The target is the HTH iclR-type domain-containing protein from Nonomuraea, possibly one domain of it, and the binder is a nanobody. Residues are numbered sequentially along each chain as shown.

Target: MTDHHEVHDVQALSDVDIHVYEALASLAVEGRGAGLGELVHSTGLTEDEVRRSLATLTDQGHVLPKGDGFTLGPHTFEVEY

Starting binder: QVQLVETGGGLVQAGGSLRLSCAASGNIRSILIMGWFRQAPGKQRELVAAIHRVGITEYADSVKGRFTISRDNTKGSVYLQMNSLKPEDTAVYYCAAELFSRGSSGFKYWGRGTQVTVSS

Everything said below about structure or binding comes from computed models of the complex, judged at the interface, and none of it has been measured.

## Design 1: A50F and R102L

The starting binder is the first baseline. Its modelled placement on the target is too uncertain to say what any residue touches. Two replacements are made together: A50F puts a large aromatic ring in place of a small side chain in CDR2, and R102L exchanges a positive charge for a greasy side chain in CDR3.

Carrying A50F and R102L, the binder is predicted to bind worse than the baseline, which stays as it was. The new model is no clearer, so no contact explains the result. Leucine cannot offer arginine's charge, which may matter, but the pair was tested only together.

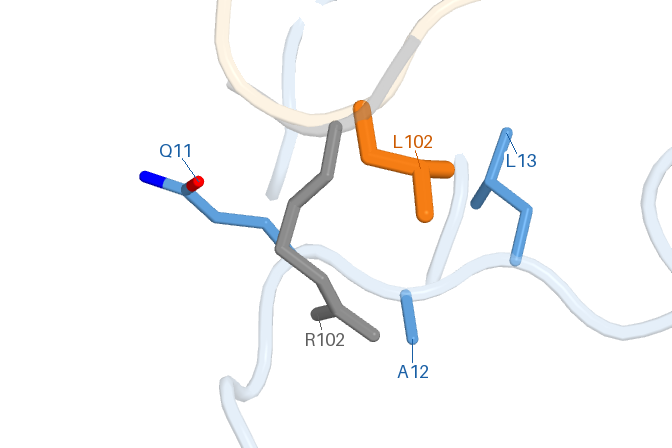
Close-up of R102L, the old binder laid onto the new pose, with the old side chain gray, the new one orange and target residues Q11, A12 and L13 blue. Here and below, any dashes link polar atoms that lie close in one sampled model; some don't hold up in repeat predictions, and the text doesn't count them.

## Design 2: L32V, F100H and F107L

The baseline is still the starting binder, with its contacts unreadable. L32V trims a hydrophobic residue in CDR1. F100H and F107L each remove a phenylalanine from CDR3, one for a more polar ring and the other for a side chain with no ring.

With L32V, F100H and F107L in place, the binder appears to underperform the baseline in the predictions, and none of the three is kept. The placement remains uncertain. Losing two phenylalanines takes away much hydrophobic aromatic surface, a plausible cost, though the replacements cannot be separated.

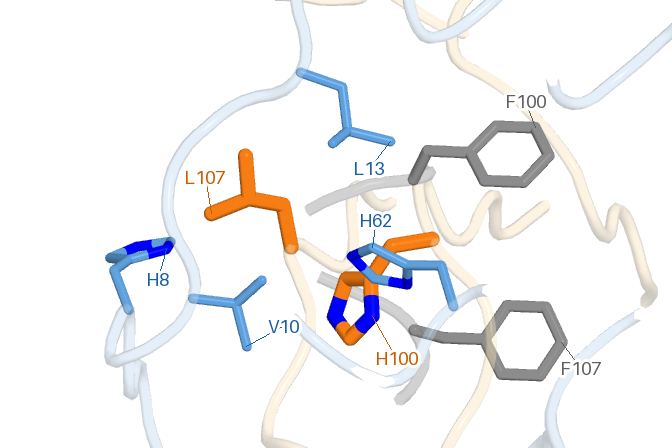
Close-up of F107L and F100H, the old binder laid onto the new pose, with target residues H8, V10, L13 and H62.

## Design 3: R53Y

A single replacement in CDR2 on the same baseline. R53 is long and positively charged; tyrosine is aromatic and neutral. What R53 touches cannot yet be read.

In the R53Y variant, the interaction with the target is predicted to be weakened, so R53 stays. The model gives no reliable contacts for Y53 either. The lost positive charge is the obvious suspect, and here the replacement stands alone.

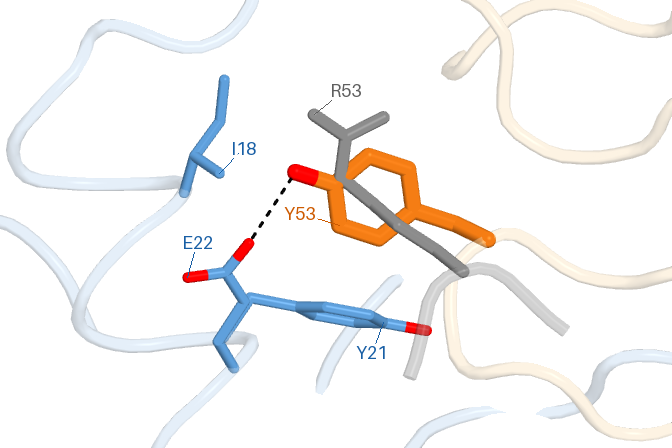
Close-up of R53Y with target residues I18, Y21 and E22.

## Design 4: F100E, R102L and S105N

Three CDR3 replacements on the starting binder, whose contacts are still unreadable. F100E puts a negative charge where a hydrophobic ring was, R102L removes a positive charge, and S105N exchanges one small polar side chain for a somewhat larger one.

In this binder, F100E, R102L and S105N together are expected to reduce binding, and the baseline does not change. No trustworthy contacts appear. The first two replacements make the loop markedly more negative, which may suit this target poorly, but the trio does not show which one matters.

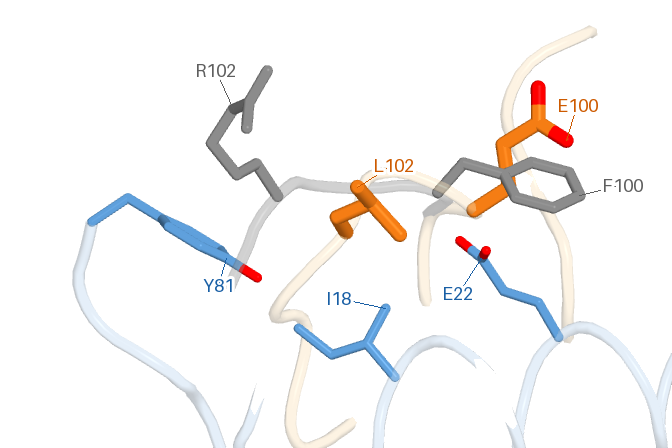
Close-up of R102L and F100E, the old binder laid onto the new pose, with target residues I18, E22 and Y81.

## Design 5: E98Q and F107Y

Two more CDR3 replacements on the starting binder, again with no readable contacts beforehand. E98Q keeps roughly the same size but drops the negative charge. F107Y keeps the ring and adds a hydroxyl.

Carrying E98Q and F107Y, the binder is predicted to bind better than the baseline, and both are carried forward. Contacts can now be read. The Q98 side chain hydrogen-bonds to the backbone of target T76, and the Y107 side chain does the same at F77 while resting against F77 and V79. The added hydroxyl probably helps, since phenylalanine has no side-chain hydrogen bond to offer. How the gain divides between the two is unknown.

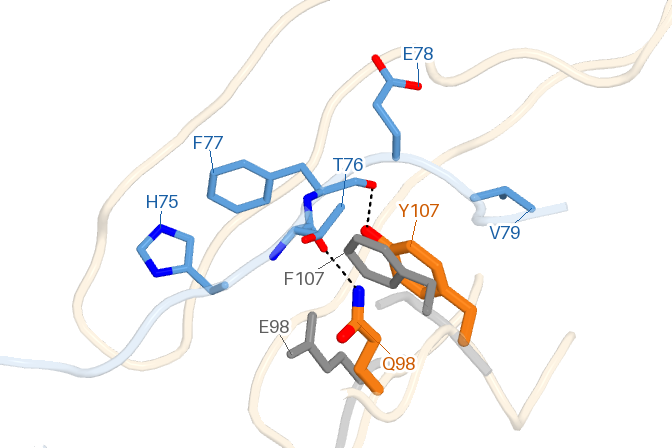
Close-up of F107Y and E98Q with target residues H75, T76, F77, E78 and V79.

## Design 6: R53K

The baseline now carries Q98 and Y107. In it, R53 forms a salt bridge with target E22. Lysine keeps the positive charge but ends in a smaller head group.

With R53K in place, the binder appears to underperform the baseline, as far as the models can tell, and R53 is retained. The placement becomes uncertain, and K53 has no contact that can be relied on. Because the charge is unchanged, charge alone does not explain the loss; arginine's larger head group may suit this spot better.

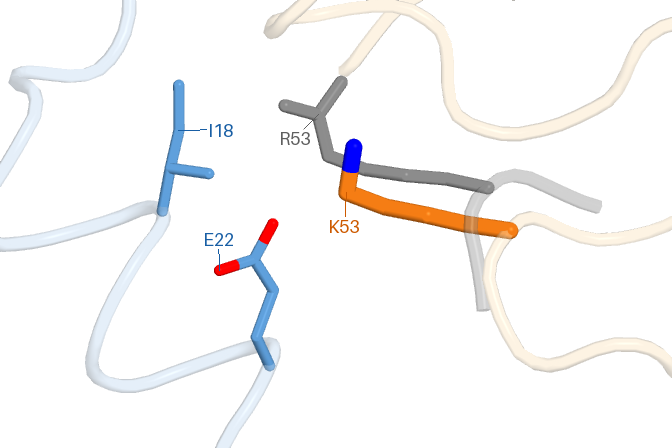
Close-up of R53K with target residues I18 and E22.

## Design 7: I51M and E58D

Two CDR2 replacements. In the baseline, I51 makes only marginal contact with target F77. E58 lies against F77, but its negative charge sits close to that of target E78. I51M swaps one hydrophobic side chain for a more flexible one, and E58D shortens the acid.

In the I51M and E58D variant, the interaction with the target is predicted to be strengthened, and both are carried forward. M51 and D58 touch what their predecessors did, with the like charges still close, while I33 of the binder newly reaches target H75. These contacts do not clearly explain the gain, nor say which replacement earns it.

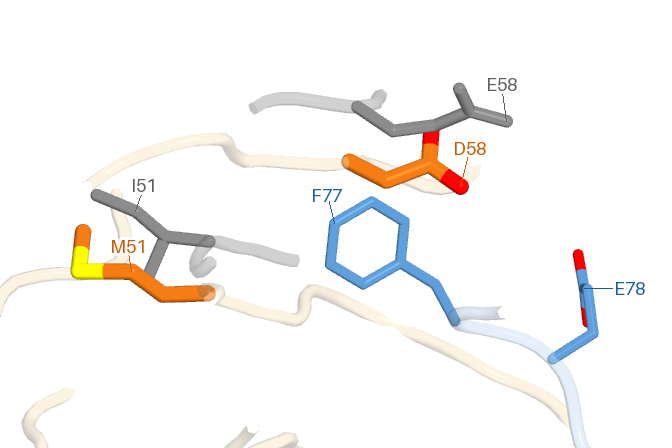
Close-up of E58D and I51M with target residues F77 and E78.

## Design 8: T57I and F100D

The baseline now includes M51 and D58. T57, in CDR2, has no lasting contact with the target. F100, in CDR3, nestles against target L13, Y21 and H62. T57I makes the first position hydrophobic; F100D trades the ring for a small negative charge.

In this binder, T57I and F100D are predicted to reduce binding by a large margin, and neither is kept. The model loses its clear placement. Aspartate cannot replace the ring's contacts with L13 and Y21, which is the likelier cause, though T57I was never tested alone.

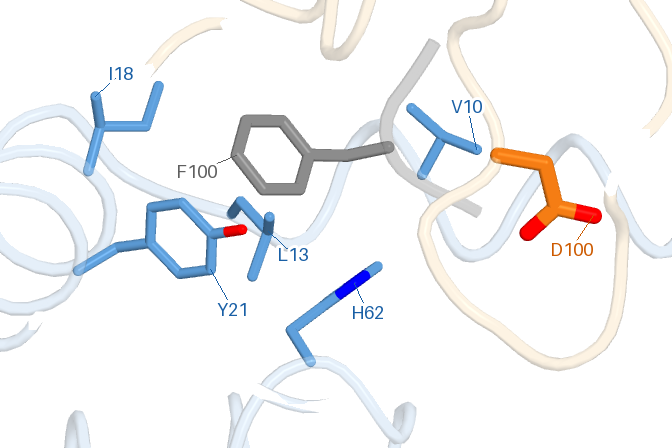
Close-up of F100D, the variant laid onto the earlier design's pose, with target residues V10, L13, I18, Y21 and H62.

## Design 9: I33Y and Y107F

On the same baseline, I33 in CDR1 rests against target H75 and F77. Y107 in CDR3 hydrogen-bonds through its side chain to the backbone of F77 and also contacts that residue's side chain. I33Y brings in a larger, more polar residue; Y107F deletes a hydroxyl.

Carrying I33Y and Y107F, the binder is predicted to bind far worse than the baseline, which stands. Neither new residue has a dependable contact. Phenylalanine cannot make the side-chain hydrogen bond that Y107 made, which may be part of the cost; the share owed to I33Y is unresolved.

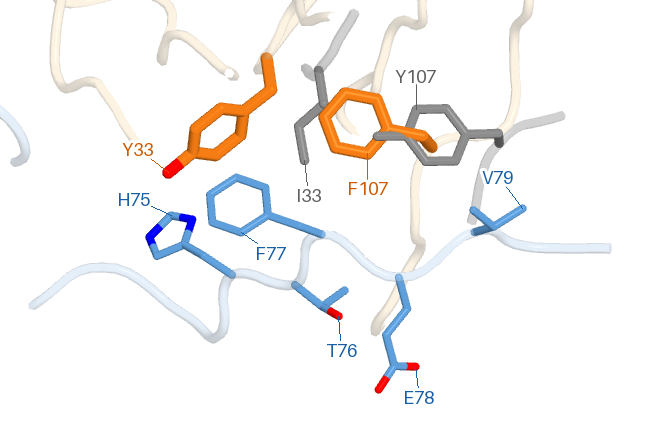
Close-up of Y107F and I33Y with target residues H75, T76, F77, E78 and V79.

## Design 10: S30M, I56Y and S105G

In the baseline, S30 (CDR1) and S105 (CDR3) have no steady contact, while I56 (CDR2) sits against target F77. The three replacements add a long hydrophobic chain, add an aromatic ring and remove a side chain.

With S30M, I56Y and S105G in place, the binder appears to match the baseline in the predictions, so the baseline is left alone. The whole binder shifts. M30 now meets target L13, Y56 meets H75, and the backbone of G105 hydrogen-bonds to E78, but the backbone hydrogen bond from R45 to target Y81 disappears. Gains and losses may roughly cancel.

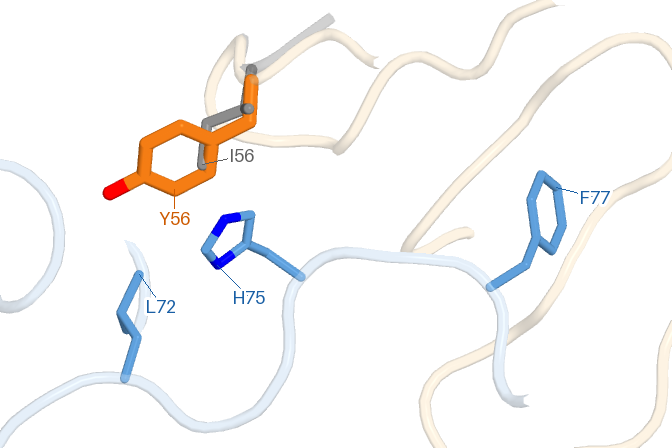
Close-up of I56Y with target residues L72, H75 and F77.

## Design 11: I56Y, S105G and G106A

The baseline is unchanged, so I56 again lies against target F77, and neither S105 nor G106 has a steady contact. I56Y and S105G return, this time with G106A, which adds a single methyl group in CDR3.

In the I56Y, S105G and G106A variant, the interaction with the target is predicted to be strengthened, and all three are carried forward. Y56 now covers target L72 and H75, G105 only grazes E80, and A106 has no steady contact. The tyrosine's broad ring is the most visible change, but the trio was not taken apart.

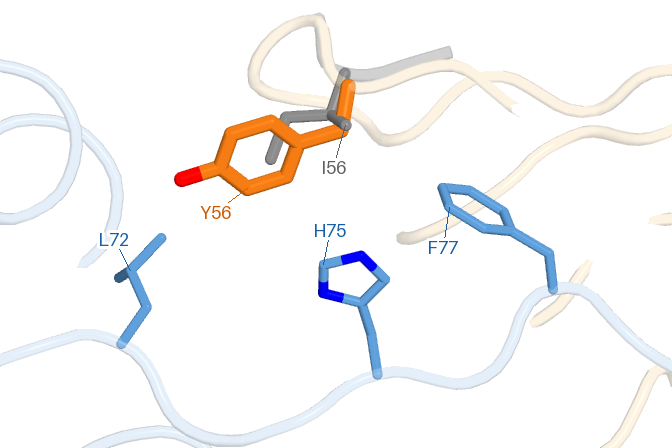
Close-up of I56Y with target residues L72, H75 and F77.

## Design 12: D58R

The baseline now carries Y56, G105 and A106. D58 in CDR2 touches target F77, with its charge uncomfortably near that of E78. Arginine reverses the charge and is much longer.

In this binder, D58R is predicted to reduce binding by a large margin, and D58 stays. The placement is lost, so R58 has no readable contact. Opposite charges should attract, so charge beside E78 does not explain the failure; the extra size may be the trouble.

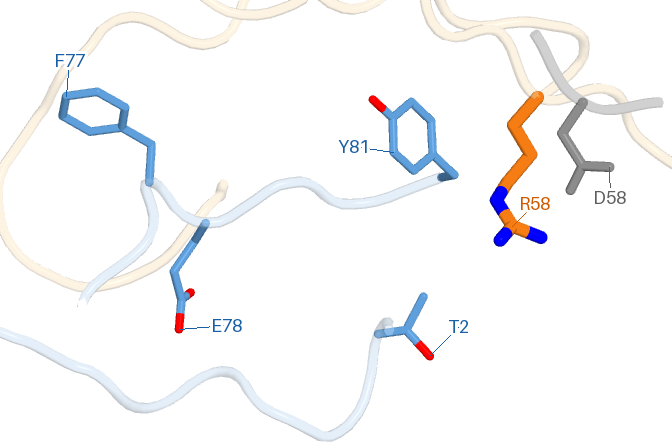
Close-up of D58R with target residues T2, F77, E78 and Y81.

## Design 13: I33L

I33 in CDR1 contacts target F77. Leucine is equally hydrophobic and the same size, but branches differently.

Carrying I33L, the binder is predicted to bind far worse than the baseline, and I33 is kept. L33 itself touches more of the target, reaching H75, T76 and F77. Elsewhere, Q98 loses its hydrogen bond to the T76 backbone, and Y107 no longer rests against F77 and V79. The changed side-chain shape may disturb these neighbours.

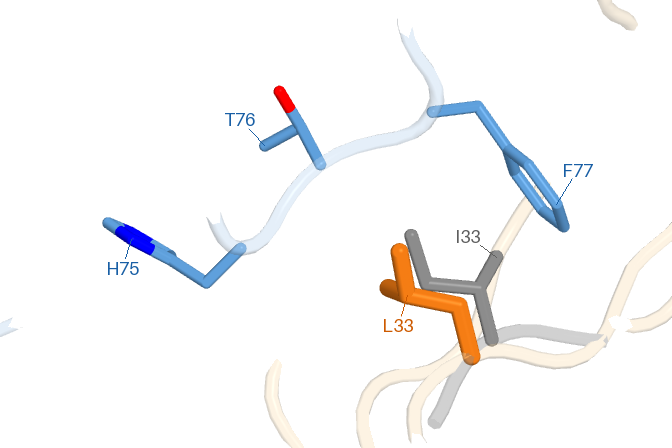
Close-up of I33L with target residues H75, T76 and F77.

## Design 14: Y56F

Y56 in CDR2 lies against target L72 and H75. Phenylalanine keeps the ring and drops the hydroxyl.

With Y56F in place, the binder appears to match the baseline, by prediction, and Y56 remains. F56 contacts the same two residues, though binder L47 loses its contact with target E78. The ring, rather than the hydroxyl, probably does most of the work here.

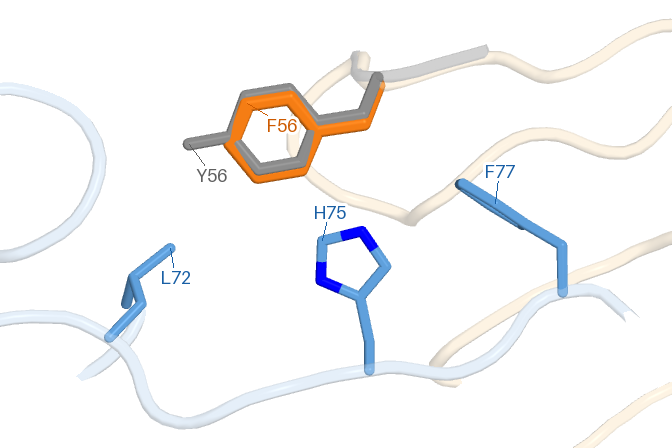
Close-up of Y56F with target residues L72, H75 and F77.

## Design 15: D58W

Position 58 again. D58 still touches target F77 near the like charge of E78. Tryptophan removes the charge and adds the largest side chain available.

In the D58W variant, the interaction with the target is predicted to be weakened, so D58 stays. W58 does contact both F77 and E78, but W110 of the binder loses its contact with target V79. Once more, bulk may be the problem.

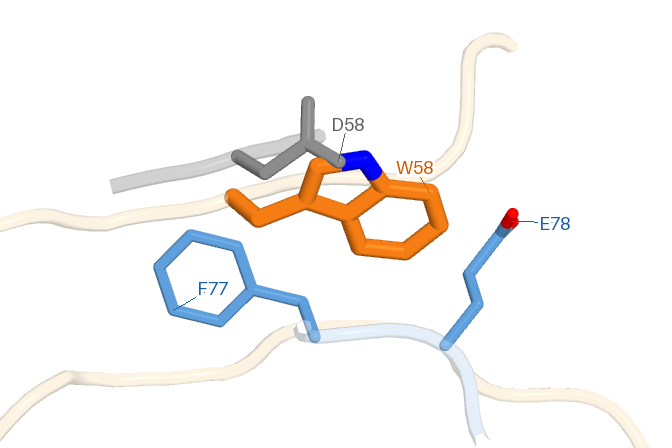
Close-up of D58W with target residues F77 and E78.

## Design 16: H52K and S101H

H52 in CDR2 hydrogen-bonds to target Y21 and lies against Y21, H75 and F77. S101 in CDR3 hydrogen-bonds to H62 through its backbone. H52K replaces a ring with a flexible charged chain; S101H replaces a small side chain with a ring.

In this binder, H52K and S101H are predicted to reduce binding by a large margin, and neither is kept. No reliable contacts remain. Lysine has no ring to set against Y21 and F77, a likely loss, but the two replacements are not separated.

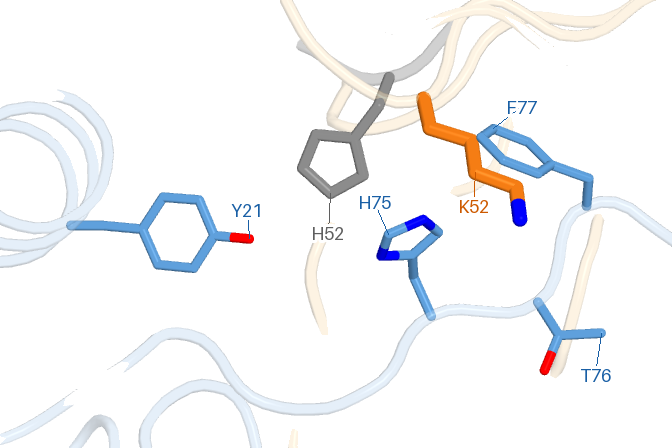
Close-up of H52K, the variant laid onto the earlier design's pose, with target residues Y21, H75, T76 and F77.

## Design 17: R102Y and G103Q

Both positions are in CDR3. R102 forms a salt bridge with target D59 and hydrogen-bonds to its backbone; G103 shares a backbone-to-backbone hydrogen bond with Q60. R102Y removes the charge, and G103Q adds a polar side chain.

Carrying R102Y and G103Q, the binder is predicted to bind worse than the baseline, which is unchanged. Y102 turns to target H8, which Q103 only grazes. R29 gains contact with D15, but W110 loses V79. A neutral tyrosine cannot form the salt bridge with D59, probably part of the cost.

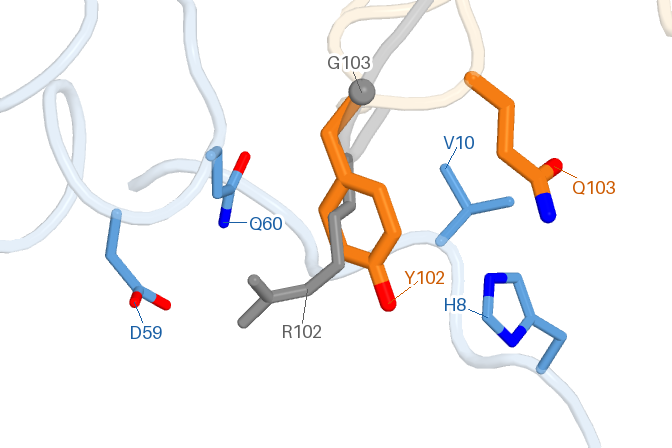
Close-up of R102Y and G103Q with target residues H8, V10, D59 and Q60.

## Design 18: S30M

S30 in CDR1 has no steady contact in the baseline. Methionine, seen earlier as one of three replacements, is now tried alone.

With S30M in place, the binder appears to outbind the baseline in the predictions, and M30 is carried forward. It settles against target A12 and L13. A flexible hydrophobic chain plausibly suits these two nonpolar residues better than a small polar serine.

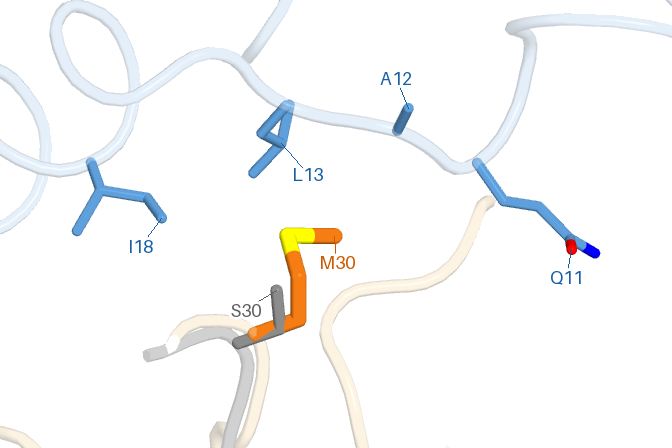
Close-up of S30M with target residues Q11, A12, L13 and I18.

## The best design

The S30M design is the overall best. It carries S30M, I51M, I56Y, E58D, E98Q, S105G, G106A and F107Y, and is predicted to bind far better than the starting binder, with a placement the model now holds confidently.

Final binder: QVQLVETGGGLVQAGGSLRLSCAASGNIRMILIMGWFRQAPGKQRELVAAMHRVGYTDYADSVKGRFTISRDNTKGSVYLQMNSLKPEDTAVYYCAAQLFSRGSGAYKYWGRGTQVTVSS

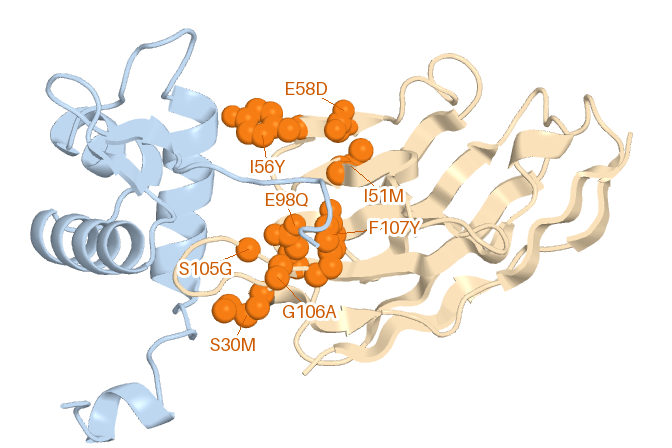
The whole final complex, target pale blue and binder pale orange, with the side chains that differ from the start as orange spheres.

## What this target wants from a binder

The predictions favor a binder that covers the target's nonpolar and aromatic patches and meets its acidic residues with arginine.

Around target F77, they favor isoleucine at 33 and tyrosine at 107. Leucine at 33 fails even alone; the evidence against phenylalanine or leucine at 107 comes from combined edits. Glutamine at 98 adds a hydrogen bond to the T76 backbone, though its benefit was never isolated.

At 58, keep the side chain small. Aspartate works despite its closeness to E78, while arginine and tryptophan both fail alone. At 56, an aromatic ring over L72 and H75 is favored, with or without the hydroxyl.

Arginine is favored at 53, facing E22: neither tyrosine nor lysine replaces it. Arginine at 102, facing D59, also looks valuable, but leucine and tyrosine there were tested only alongside other edits.

Near L13, methionine at 30 is favored on its own evidence. Phenylalanine at 100 spans L13, Y21 and H62; every design that replaces it with histidine, glutamate or aspartate does worse, always with other edits present. Histidine at 52 likewise seems worth keeping against Y21.

Avoid, then, putting acids into the hydrophobic contact at 100, removing the arginines that face acidic residues, and adding bulk at 58. What G105 and A106 contribute remains unsettled.